The surface that the binder covered on its target, a cyclase from Actinomycetes, was formed mainly by two helical stretches and an adjoining loop. Phenylalanines and alanines offered a hydrophobic patch among charged and polar side chains.

Target sequence: MPTLYIEHPVTDFATWKTAFDRFAGARADAGVRRHRVRRPVDDPAYVVVDLDFDDVAGAERFLGFLKSTVWGSPENAPALAGAPRTRILETAEDHQGSEPSTST

The starting design was a 93-residue minibinder that met this surface with two helices.

Starting sequence: SLEEEEERLEREFREEMREFERNFRLTAEFMFEYMRRLREDPTPENEEQLEFIMAMFRRFLPNQARFYQQIENNFRRKRAEIRRRKREEEAAQ

Structure prediction before any mutation:
Amino acid sequence: MPTLYIEHPVTDFATWKTAFDRFAGARADAGVRRHRVRRPVDDPAYVVVDLDFDDVAGAERFLGFLKSTVWGSPENAPALAGAPRTRILETAEDHQGSEPSTST
Amino acid sequence: SLEEEEERLEREFREEMREFERNFRLTAEFMFEYMRRLREDPTPENEEQLEFIMAMFRRFLPNQARFYQQIENNFRRKRAEIRRRKREEEAAQ
């Protein structure tokens, strides 16, 4: 399951998150199965996002949409504070640690 | 050489235009399909989303036209510079 990896600085997280949430329907329609939003522990004005897709073509299409319509518009990306860095990643290993065993 | 520089510039321009056309087509297709699906299920949330994506579409077209013109203008400017340098080399023989 490929992942569109995105990171960039933001002016503030709350403004970014409000704008990010407006695209929930667009993400679902684009085939995003799961997303994760993370922040560096030492930089509250920065975001790291993973978007998981069924295939690479879907990830490429959505990245194109973000570049051409979202990140180029202050109205759609009001908190964007620097150029996004992106990669489309394949999963090489996905292992869940089994210790300690907590069964509940 | 200046001939090699011009050939490289022309290849880069063709590649940049192919990429522009691909991204434009894929983005427009995505937006049309999303708008269509929102219309098929007109909940209050989907109606709000439809207005949102329609506003994005209205801005998308002129923005793409401007970007296309920038690509073409950059190419013409760089090619003119190479051709000017070629004339200078010929005059210096």

All structures and outcomes were computed rather than measured, so every effect on binding should be read as a prediction. Each step placed three substitutions in the baseline, the best design up to that point.

When Y34L, R59K and F60T were introduced in step 1, the predicted complex was far weaker. Binder Tyr34 had lain against target Gly25, Ala26 and Asp29 and hydrogen-bonded to the Ala26 backbone, which a leucine side chain cannot do. Binder Arg59 had formed a salt bridge with target Glu75, and binder Phe60 had covered target Thr69. The variant could not be placed reliably, so any explanation was an inference from the old contacts.

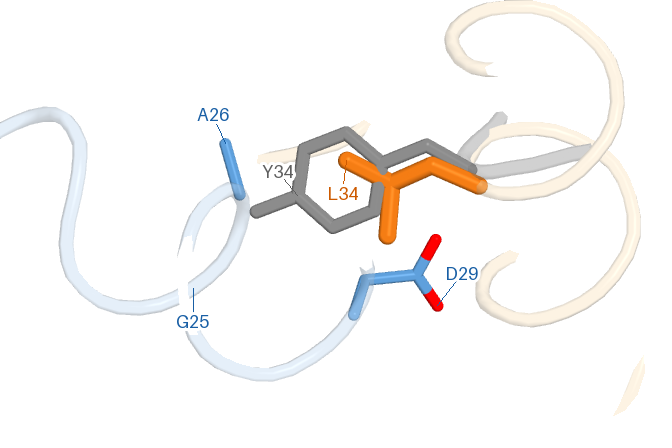
Y34L laid onto the earlier pose, with the old side chain gray, the new one orange, and target Gly25, Ala26 and Asp29 blue. In every panel, a dashed line is a polar contact in that particular model; the text follows the consensus of the predictions, so the two can differ.

In step 2, the Y34F, I53K and M56L substitutions sharply reduced predicted affinity. Phenylalanine kept the ring of binder Tyr34 without its hydroxyl, lysine brought charge where binder Ile53 had met target Phe65, and leucine replaced a methionine reaching target Phe23, Phe65, Thr69 and Asn76. Any of these could have contributed.

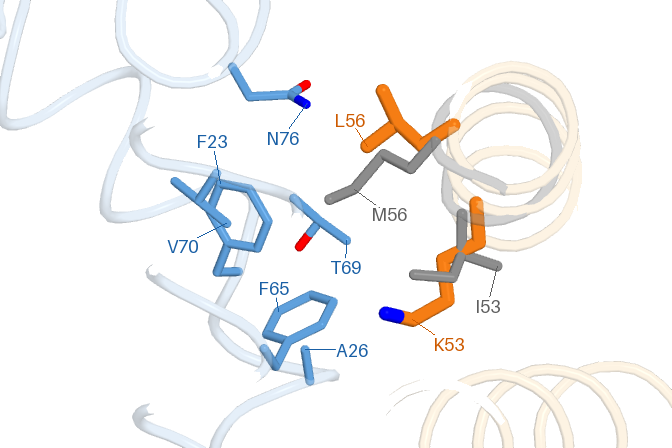
M56L and I53K laid onto the earlier pose, near target Phe23, Phe65 and Thr69.

When F30N, Y34W and R59M entered the baseline in step 3, modelled binding was weakened. Binder Phe30 had nestled among target Ala26, Ala30, Phe62 and Phe65, a nonpolar setting probably ill suited to asparagine. Tryptophan also demanded more room than tyrosine, and methionine could not form a salt bridge.

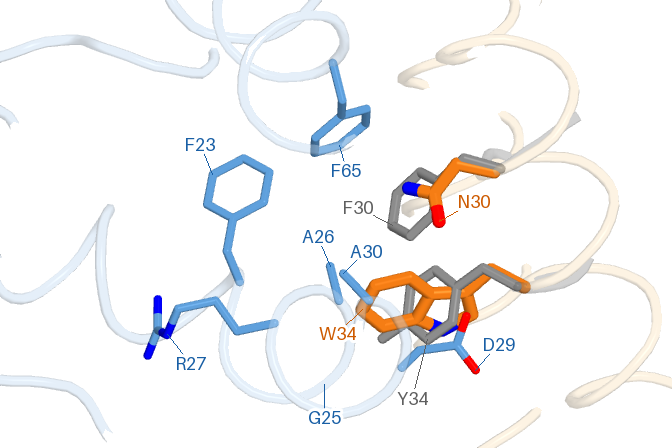
Y34W and F30N laid onto the earlier pose, near target Ala26, Asp29 and Phe65.

Under F30V, R37K and F52D in step 4, computed affinity went down steeply. Two aromatic rings were removed together, including that of binder Phe52, which had rested on target Arg22 and Phe23. Lysine kept the charge with which binder Arg37 had paired with target Asp29, so lost packing seemed the likelier cause.

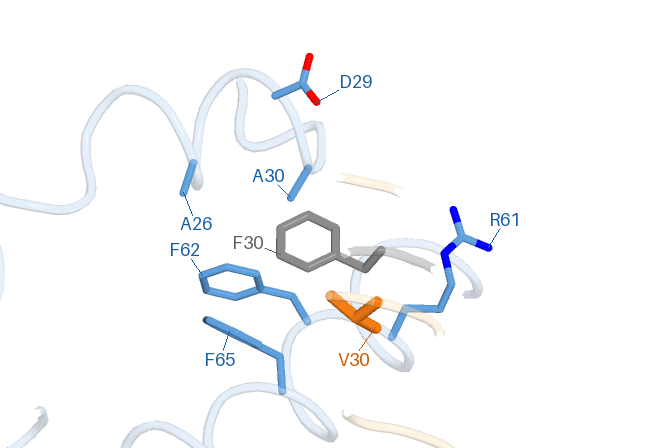
F30V with target Ala26, Ala30, Phe62 and Phe65.

By the model's reckoning, the R37A, F60S and Q64E variant of step 5 was a much weaker binder than the baseline. Alanine gave up the salt bridge to target Asp29, and serine offered little surface to target Thr69. Binder Gln64 had only grazed target Ser68.

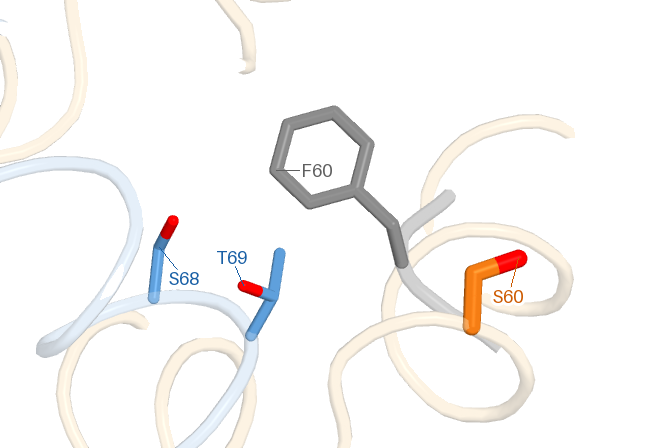
F60S laid onto the earlier pose, beside target Ser68 and Thr69.

In step 6, the predicted outcome of L26D, M31L and R37N was a destabilized complex. Binder Leu26 had leaned on target Arg61, and binder Met31 on target Phe65. Aspartate might in principle pair with that arginine, but no dependable pose supported this, and asparagine lacked the charge that had complemented target Asp29.

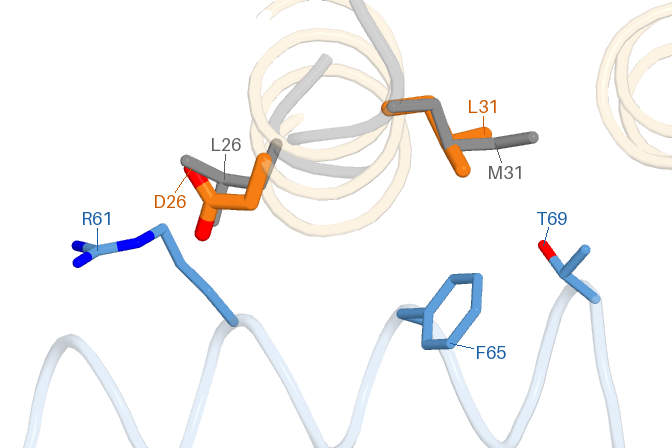
M31L and L26D with target Arg61, Phe65 and Thr69.

When F30Y, R59Y and Q64L were introduced in step 7, the modelled complex was much weaker. Tyrosine added only a hydroxyl to binder Phe30, but burying a hydroxyl without a partner is costly. Losing the charge opposite target Glu75 was another possible cause.

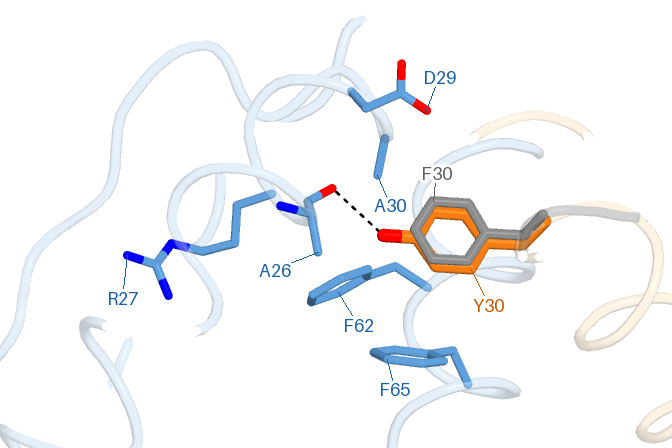
F30Y with target Ala26, Ala30, Phe62 and Phe65.

The M56Q, R59A and E72P substitutions of step 8 reduced expected affinity. Glutamine made a packing position more polar, and alanine removed the salt bridge to target Glu75. Binder Glu72 had no lasting contact with the target, but proline there may have disturbed the second helix. The starting design remained the baseline.

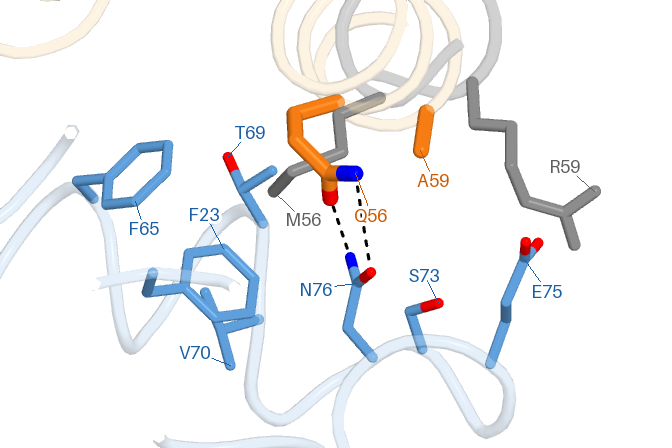
M56Q and R59A with target Phe23, Phe65, Glu75 and Asn76.

When R8Q, T27S and K78F entered the baseline in step 9, predicted binding was greatly improved, and all three were carried forward. Binder Ser27 still touched target Phe65, but hydrogen-bonded to Thr69 where threonine had bonded to Ser68. Binder Glu19 gained a salt bridge with target Lys67, binder Asn23 settled against that lysine, and binder Leu26 reached target Gly64, although binder Arg59 lost its salt bridge. Removing a methyl group may have let the first helix sit differently. The other two positions made no persistent target contact, but their contribution could not be separated.

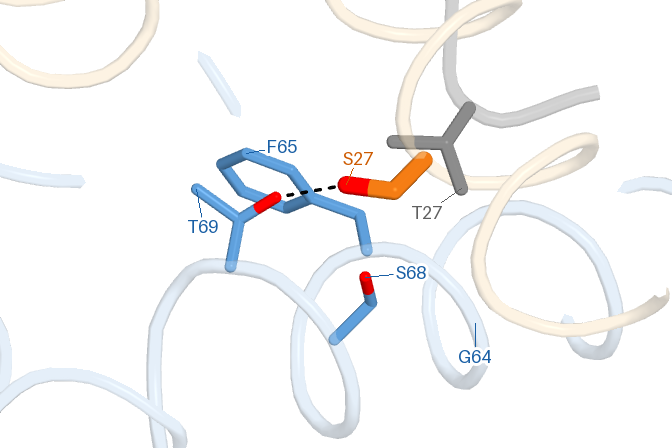
T27S with target Gly64, Phe65, Ser68 and Thr69.

Under E29A, F30M and R59Q in step 10, predicted affinity fell sharply. Methionine is hydrophobic, but its flexible chain probably filled the space of binder Phe30 less well than a flat ring. Binder Glu29 had merely brushed target Arg61, while binder Arg59 had been touching target Glu75 and hydrogen-bonding to Asn76.

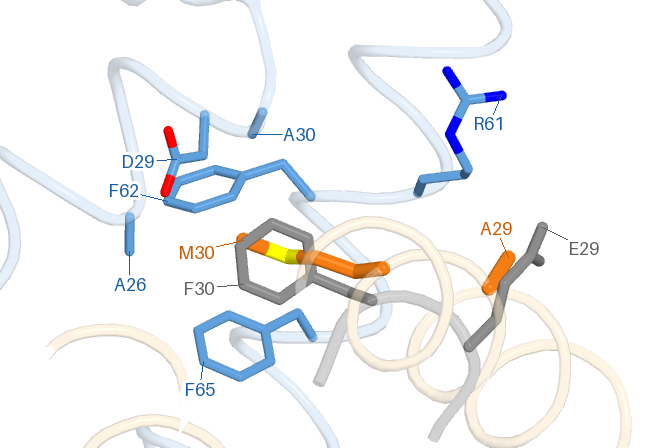
F30M and E29A with target Ala26, Arg61, Phe62 and Phe65.

The L26I, F30R and F52Y variant of step 11 was computed to be a far weaker binder than the baseline. Arginine brought charge to the hydrophobic patch, a plausible cause. The subtler substitutions could also have upset packing, isoleucine against target Arg61 and Gly64, and tyrosine against target Arg22 and Phe23.

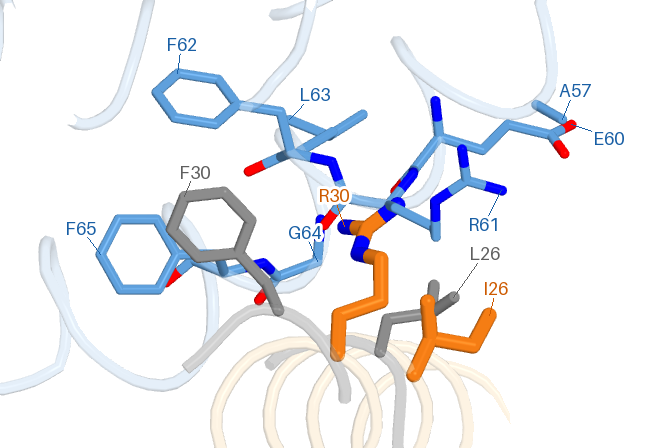
F30R and L26I laid onto the earlier pose, near target Arg61, Phe62, Gly64 and Phe65.

In step 12, the predicted outcome of F24H, M56Q and F67N was a stabilized complex, and this variant became the baseline. Binder Gln56 traded methionine's broad packing for a hydrogen bond to target Asn76. Binder Asn67 bonded to the backbone of target Gly72, where phenylalanine had found no steady partner. Binder position 24 still only skimmed target Ser68, and binder Gln64 lost a bond to that residue's backbone. Amides appeared to suit this polar edge. M56Q had also been part of step 8, so its effect could not be judged apart from its companions and the baseline.

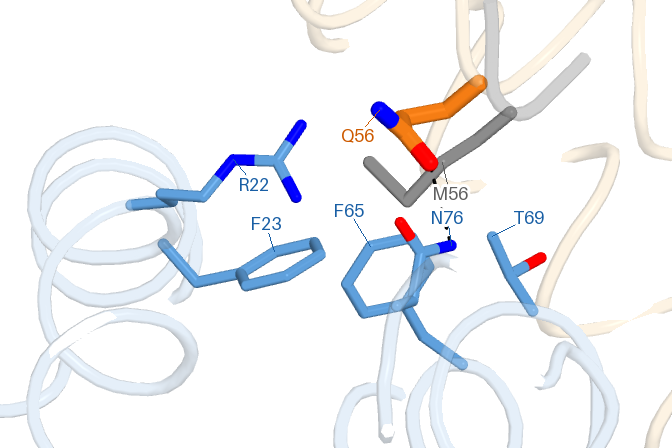
M56Q with target Phe23, Phe65, Thr69 and Asn76.

When E3A, M17L and F30L were introduced in step 13, the computed complex was far weaker. Neither Glu3 nor Met17 of the binder had engaged the target consistently, which pointed to the loss of the ring that had met target Phe62 and Phe65.

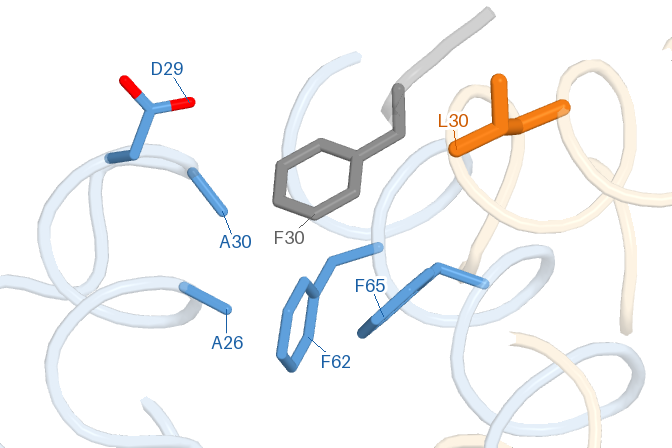
F30L laid onto the earlier pose, near target Phe62 and Phe65.

The E16D, F30L and K86M substitutions of step 14 greatly reduced modelled affinity. Binder Glu16 and Lys86 likewise had no regular target partners, so suspicion again fell on leucine, which is smaller than phenylalanine and branched rather than flat.

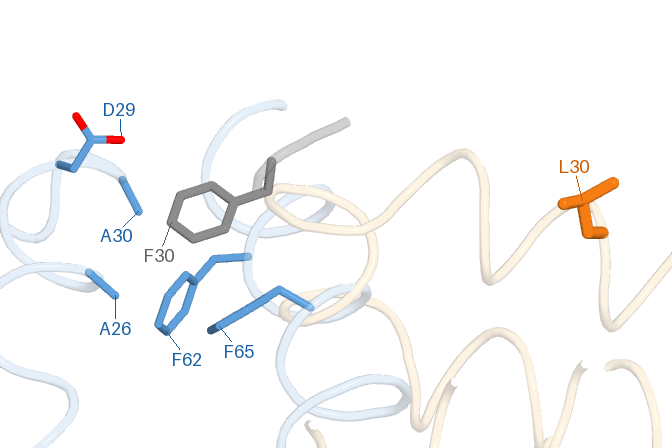
F30L laid onto the earlier pose, beside target Ala26, Ala30 and Phe65.

When E16D, F30L and E47R entered the baseline in step 15, predicted binding was severely weakened. Binder Glu47 had made no sustained contact either. F30L was never tried alone, but its repeated results suggested that hydrophobicity was not enough at this position.

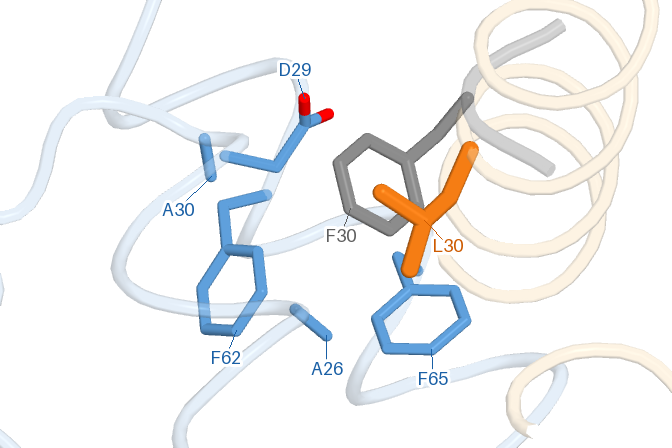
F30L laid onto the earlier pose, with target Ala26, Asp29 and Phe62.

Under E19D, S27T and N67F in step 16, expected affinity dropped a long way. Two of these reversed earlier substitutions, restoring the methyl group at binder position 27 and removing the amide that had bonded to target Gly72. Aspartate, being shorter than glutamate, may also have struggled to reach target Lys67. No reliable pose emerged to help distinguish these explanations.

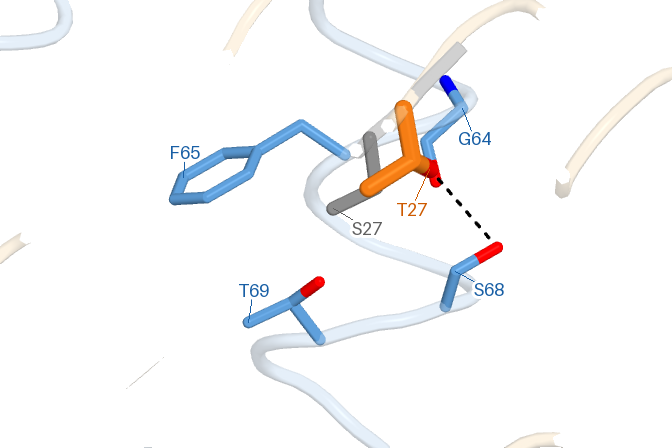
S27T with target Gly64, Phe65, Ser68 and Thr69.

By the model's reckoning, the Q49E, M54Q and A55G variant of step 17 was a stronger binder than the baseline, which it replaced. Binder position 49 only brushed target Gly25 and Ala26 both before and after, and positions 54 and 55 stayed without steady partners. Binder Asn63 even lost a hydrogen bond to target Ser73. The contacts did not explain the gain.

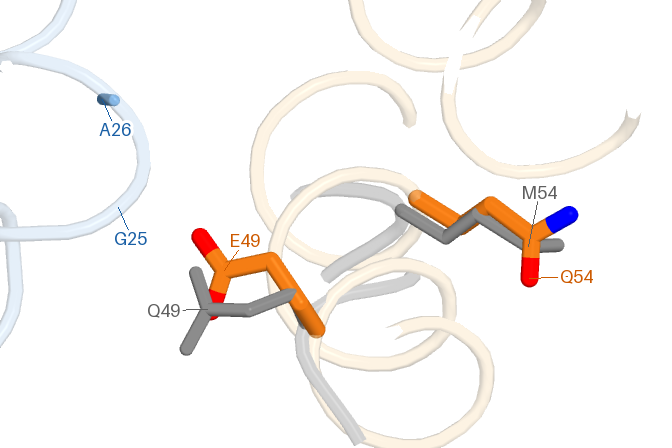
Q49E and M54Q with target Gly25 and Ala26.

In step 18, the predicted outcome of E7A, E51R and L61I was an essentially unchanged complex, and the baseline was kept. This fitted the structure, since none of these binder positions held a lasting target contact with either side chain.

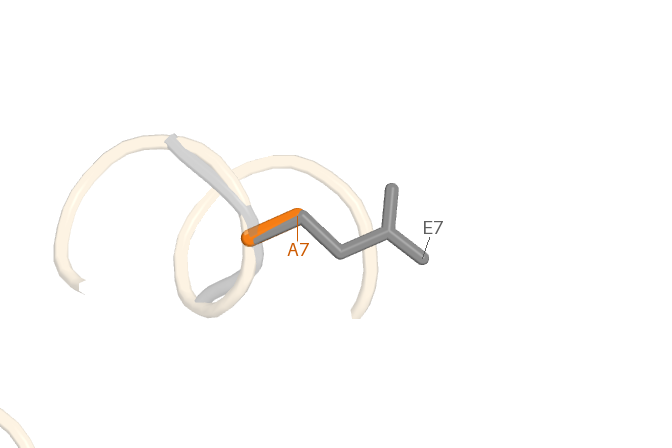
E7A, with no target residue close enough to be drawn.

The best design overall came from step 17 and was predicted to bind far better than the start. It carried R8Q, F24H, T27S, Q49E, M54Q, A55G, M56Q, F67N and K78F.

Final sequence: SLEEEEEQLEREFREEMREFERNHRLSAEFMFEYMRRLREDPTPENEEELEFIQGQFRRFLPNQARNYQQIENNFRRFRAEIRRRKREEEAAQ

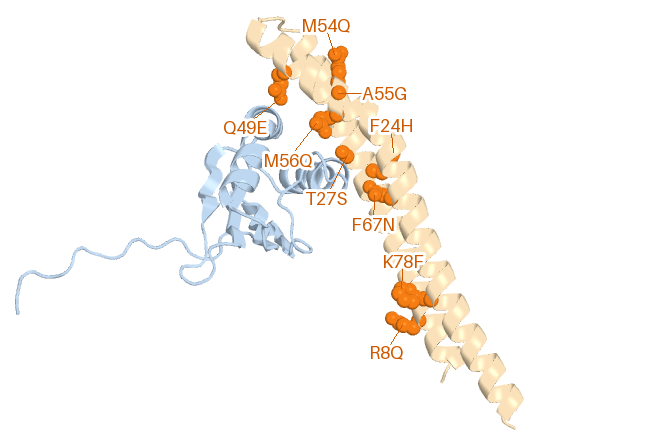
The whole final complex, with the target pale blue, the binder pale orange, and side chains that differ from the start as orange spheres.

Taken together, the predictions favored a hydrophobic center with a polar rim. At the center, binder Phe30 met target Ala26, Ala30, Phe62 and Phe65, supported by binder Met31 and Ile53 on target Phe65, Phe52 on target Arg22 and Phe23, and Leu26 on target Arg61 and Gly64. Binder Tyr34 supplied both a ring for packing and a hydroxyl for the target backbone.

Around these, the favored design used small or amide side chains for hydrogen bonds, joining binder Ser27, Gln56, Gln64 and Asn67 to target Thr69, Asn76, Ser68 and Gly72, respectively. Long charged side chains formed the salt bridges, from binder Glu19, Arg22, Arg37 and Arg59 to target Lys67, Glu60, Asp29 and Glu75.

Because substitutions came in groups, preferences at single positions remained inferences. The predictions argued most consistently against replacing binder Phe30, even with another hydrophobic residue. They also disfavored every variant that altered binder Tyr34, Arg37 or Arg59, or put charge into a hydrophobic packing position.